Client: A phenylalanine in a loop stands out at this site on uncharacterized WD repeat-containing protein L84, from Acanthamoeba polyphaga mimivirus.

The target is: MLTDRKFVVKTTLDLQDDISSVCCSPCNRYIIIASGNNCQHIYYLCATNLEILFKFKAHDDSIVHLVSTLDGKYIVSSGLDGLIKIWNFKTANLANVLPKRDVRRMKFDVMENMWLDIAESIDISFDEIWQS

The starting minibinder is: RRIFLFVYENGSVLLIRLDRERMRIEALSKAPNGRILFEREYDARRRDRDRDDRDFRRDRALTRLFRLMRAGRVTLEAIVDFANRIAEDVERRQ

Consultant: That is the target's F7, which meets the binder's first strand and second helix. All structures and binding effects here are computed, not measured.

Client: What does Y8->R do in the binder's first strand?

Consultant: It is predicted to be deleterious. Tyrosine rests against the target's F7, whereas arginine yields no reliable pose. An aromatic neighbor probably suits F7 better than a charge.

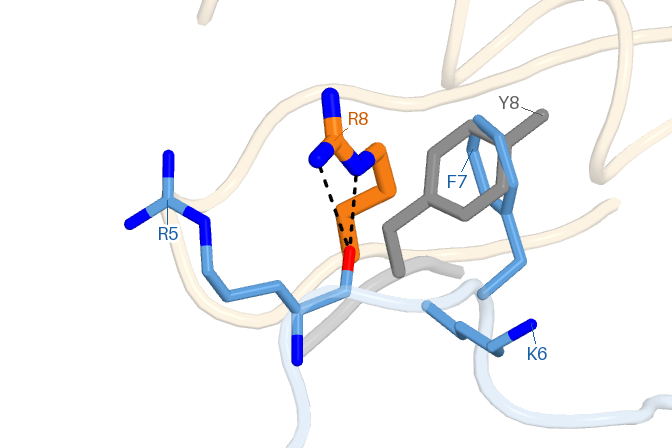
Y8->R, with the old side chain gray, the new one orange, and target residues R5, K6 and F7 blue. These views use one predicted model apiece and draw its polar contacts as dashes; the discussion ignores those that don't recur across predictions.

Client: And K30->L, in the third strand?

Consultant: The prediction is neutral. A hydrogen bond to the backbone of target V22 gives way to packing against V22 and C23. The binder shifts, gaining some first-strand contacts and losing others.

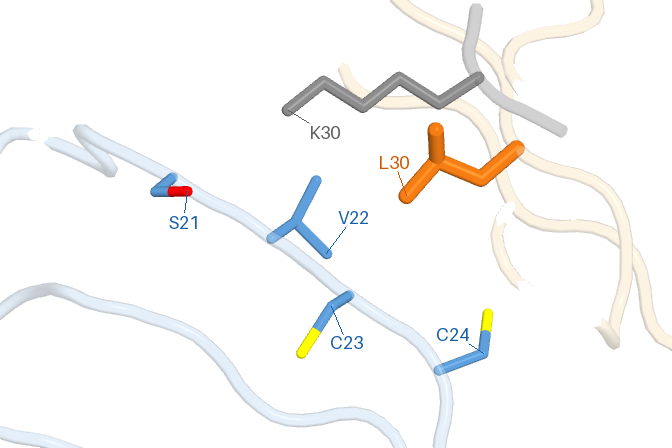
K30->L beside target residues S21 to C24.

Client: What about I3->S, in the first strand?

Consultant: It is expected to help greatly, and this variant becomes the parent sequence. Isoleucine lies against the target's charged D18. Serine hydrogen-bonds to D18 and the backbone of target I19, while its own backbone bonds to target T12. A small polar group apparently suits this acidic spot.

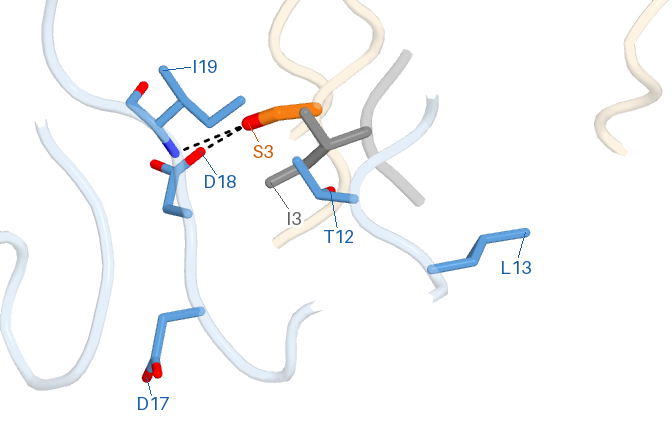
I3->S with target T12, D18 and I19.

Client: Suppose that position then takes S3->F?

Consultant: That is expected to hurt badly, so serine stays. Phenylalanine touches target D17, D18 and I19 but makes none of serine's hydrogen bonds. Like isoleucine, it offers the aspartate no polar partner, which may explain both results.

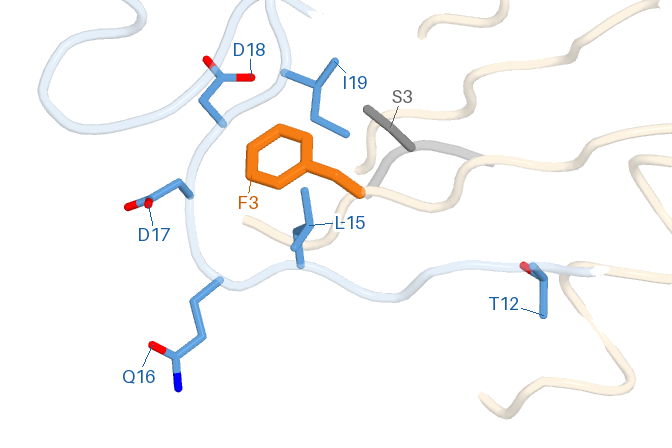
S3->F near target D17, D18 and I19.

Client: How does F6->V fare, further along that strand?

Consultant: It is predicted to be strongly beneficial and joins the parent sequence. Phenylalanine contacts target F7 and V9; valine keeps V9 and reaches T12. The binder's S3 also gains a backbone hydrogen bond with target D17. Valine is compact and favors strands, so it may let the chains pair more closely.

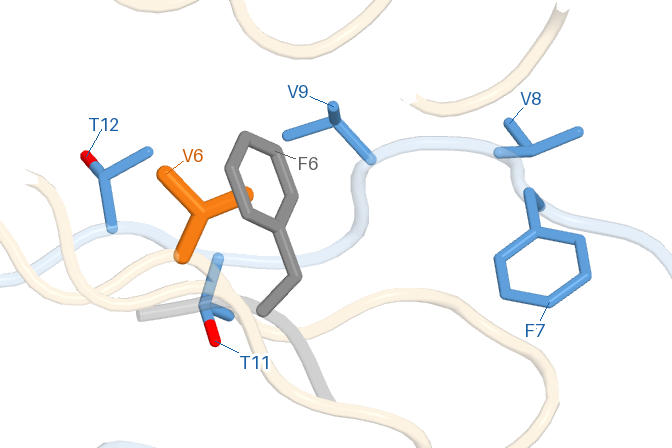
F6->V among target F7, V9 and T12.

Client: What comes of N33->M, in a binder loop?

Consultant: This mutation is predicted to be deleterious. Asparagine only grazes target L70 and V110, while methionine settles against V67, L70, I129 and W130. However, the binder's V13 loses target V22 and C24, so the new patch may come at the expense of the existing interface.

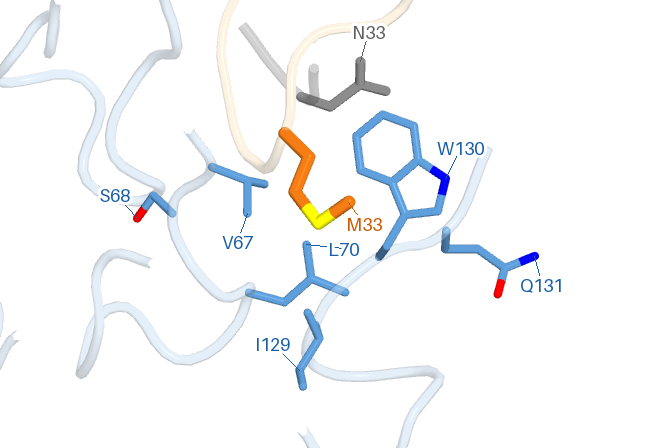
N33->M with target V67, L70, I129 and W130.

Client: And N10->L, in the loop after the first strand?

Consultant: It is expected to make little difference. Asparagine touches target R5, K6 and F7 and pairs with the K6 backbone; leucine retains only packing against K6. Contacts gained elsewhere may compensate. The parent sequence keeps asparagine.

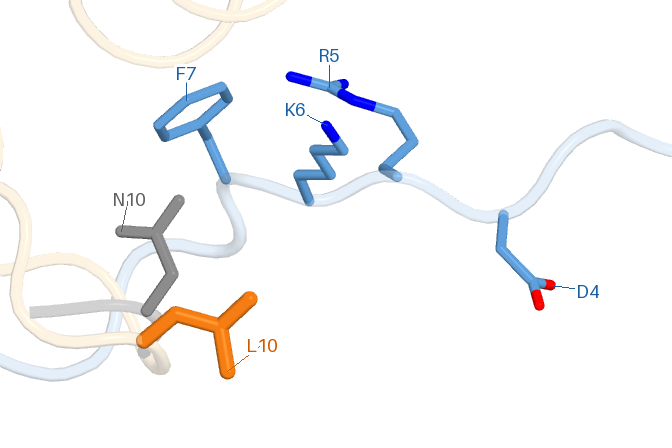
N10->L alongside target R5, K6 and F7.

Client: What happens in the round with P32->I?

Consultant: A large deleterious effect is predicted. This loop proline just brushes target C24 and N28, and isoleucine scarcely reaches target M111, so direct contacts explain little. Proline's rigidity may hold the loop in a useful shape.

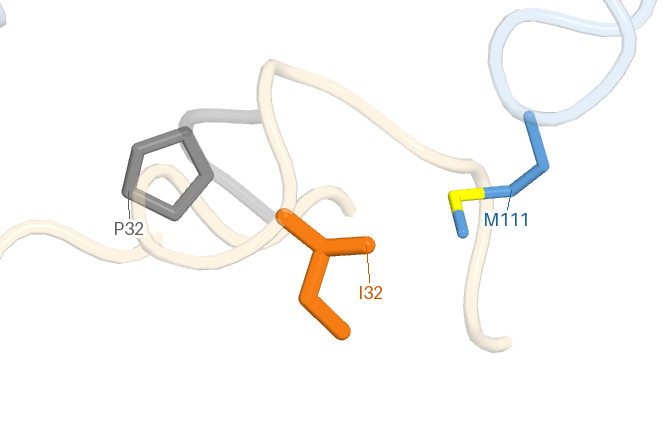
P32->I near target M111, with the old binder overlaid on the new pose.

Client: Back in the first strand, what about L5->Y?

Consultant: It is expected to hurt severely. Leucine's backbone pairs with that of target L13, but with tyrosine the binder cannot be placed with confidence. The larger, more polar side chain may not fit the hydrophobic surface nearby.

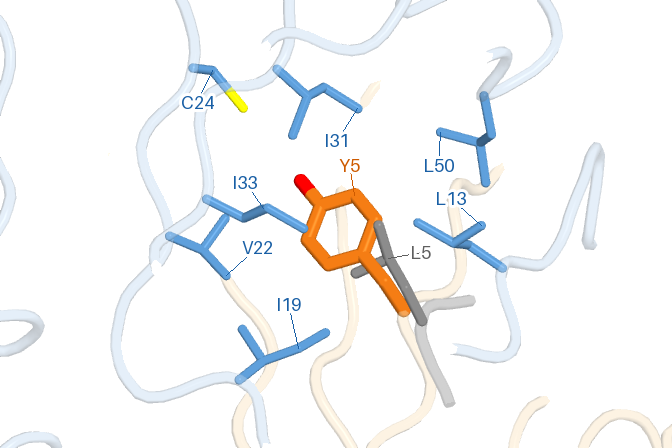
L5->Y with target L13, I19, I33 and L50.

Client: And V90->Y, in the second helix?

Consultant: It is predicted to be slightly beneficial and is carried forward. Both residues lean on the target's F7. Tyrosine may add some ring-to-ring packing, though the binder's E91 loses a hydrogen bond to the F7 backbone.

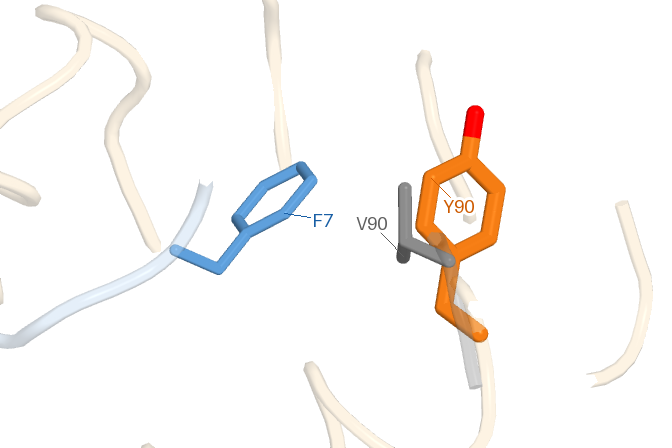
V90->Y beside target F7.

Client: How does R17->N compare, in the second strand?

Consultant: It is expected to hurt. Asparagine preserves the hydrogen bond to the backbone of target I19, but gives up arginine's salt bridge with D18 and its packing against I19 and S20. Charge and reach both seem useful here.

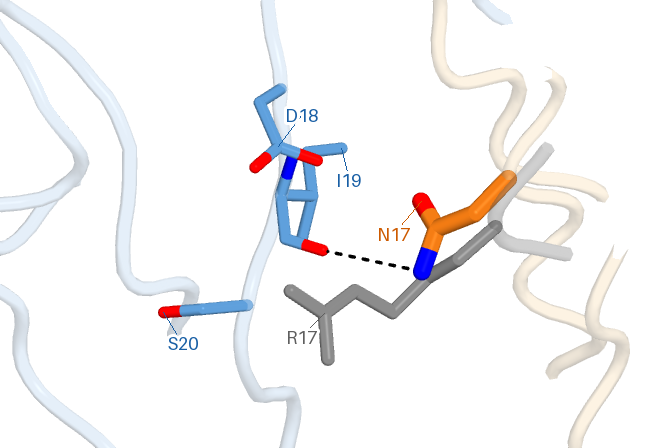
R17->N with target D18, I19 and S20.

Client: What if the third strand takes K30->R?

Consultant: That is predicted to be neutral, so lysine remains. Arginine keeps the hydrogen bond to the backbone of target V22 and adds packing there. Since leucine is also tolerated, this position appears permissive.

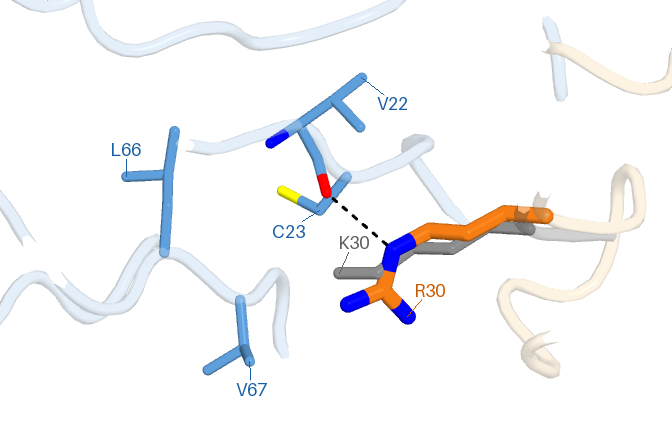
K30->R near target V22 and C23.

Client: And E91->V, in the second helix?

Consultant: No real change is expected, and the parent sequence stands. Glutamate and valine both lie against target F7, suggesting that the negative charge is dispensable.

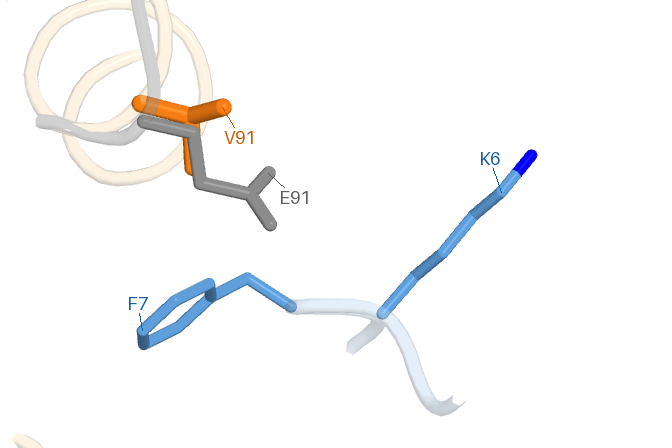
E91->V beside target K6 and F7.

Client: What about E91->W?

Consultant: It is predicted to be slightly deleterious. Tryptophan keeps the contact with target F7, reaches L2 and hydrogen-bonds to the D4 backbone. Meanwhile, the binder's L15 and R17 lose packing along target I19 to S21, so accommodating the bulky ring may loosen the second strand's contact.

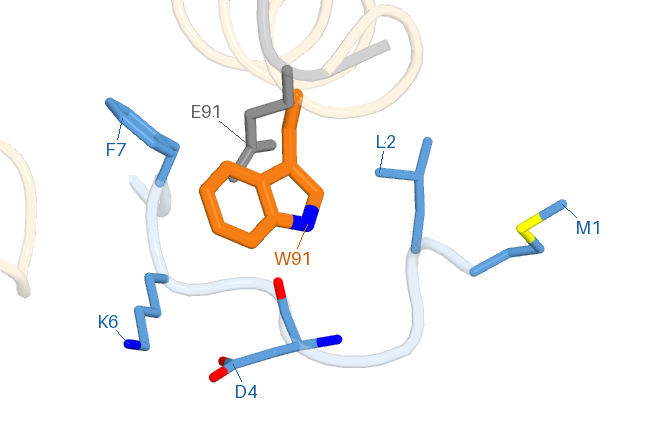
E91->W with target L2, D4 and F7.

Client: Which design comes out best overall?

Consultant: The one carrying I3->S/F6->V/V90->Y. It is predicted to be far better than the start, with a confidently modelled interface.

Its sequence is: RRSFLVVYENGSVLLIRLDRERMRIEALSKAPNGRILFEREYDARRRDRDRDDRDFRRDRALTRLFRLMRAGRVTLEAIVDFANRIAEDYERRQ

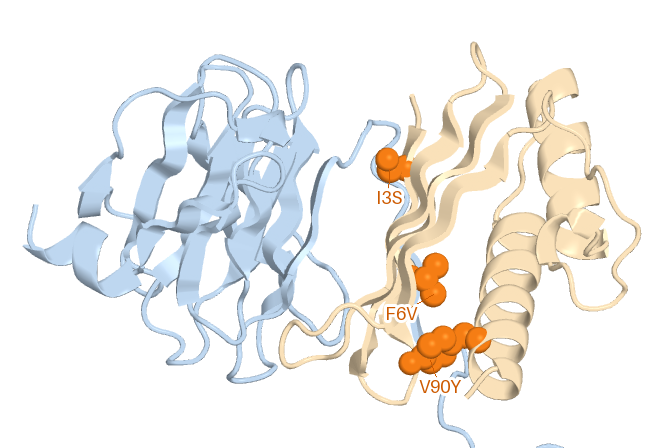
The final complex, with the target pale blue, the binder pale orange, and the I3->S/F6->V/V90->Y side chains as orange spheres.

Client: So what does this target want from a binder?

Consultant: The predictions favor a first strand whose backbone pairs with the target's K10, T11 and L13. Along that binder strand, they prefer a small hydrogen-bonding residue at position 3, leucine at 5, compact valine at 6 and an aromatic ring at 8. The target's D18 is best served by the binder's S3 and positively charged R17. The target's F7 is flanked by the binder's Y8 and, for a small predicted gain, Y90, while binder V13 and L15 cover the hydrophobic patch around target I19, V22 and I31.

On the binder, the predictions argue against large hydrophobic residues at 3, aromatic bulk at 5 or 6, arginine at 8, asparagine at 17, isoleucine in place of P32, and methionine at 33. Positions 30 and 91 are more forgiving, although tryptophan at 91 is expected to hurt slightly. Extra contacts at the edge seem worth little if they disturb the central strands.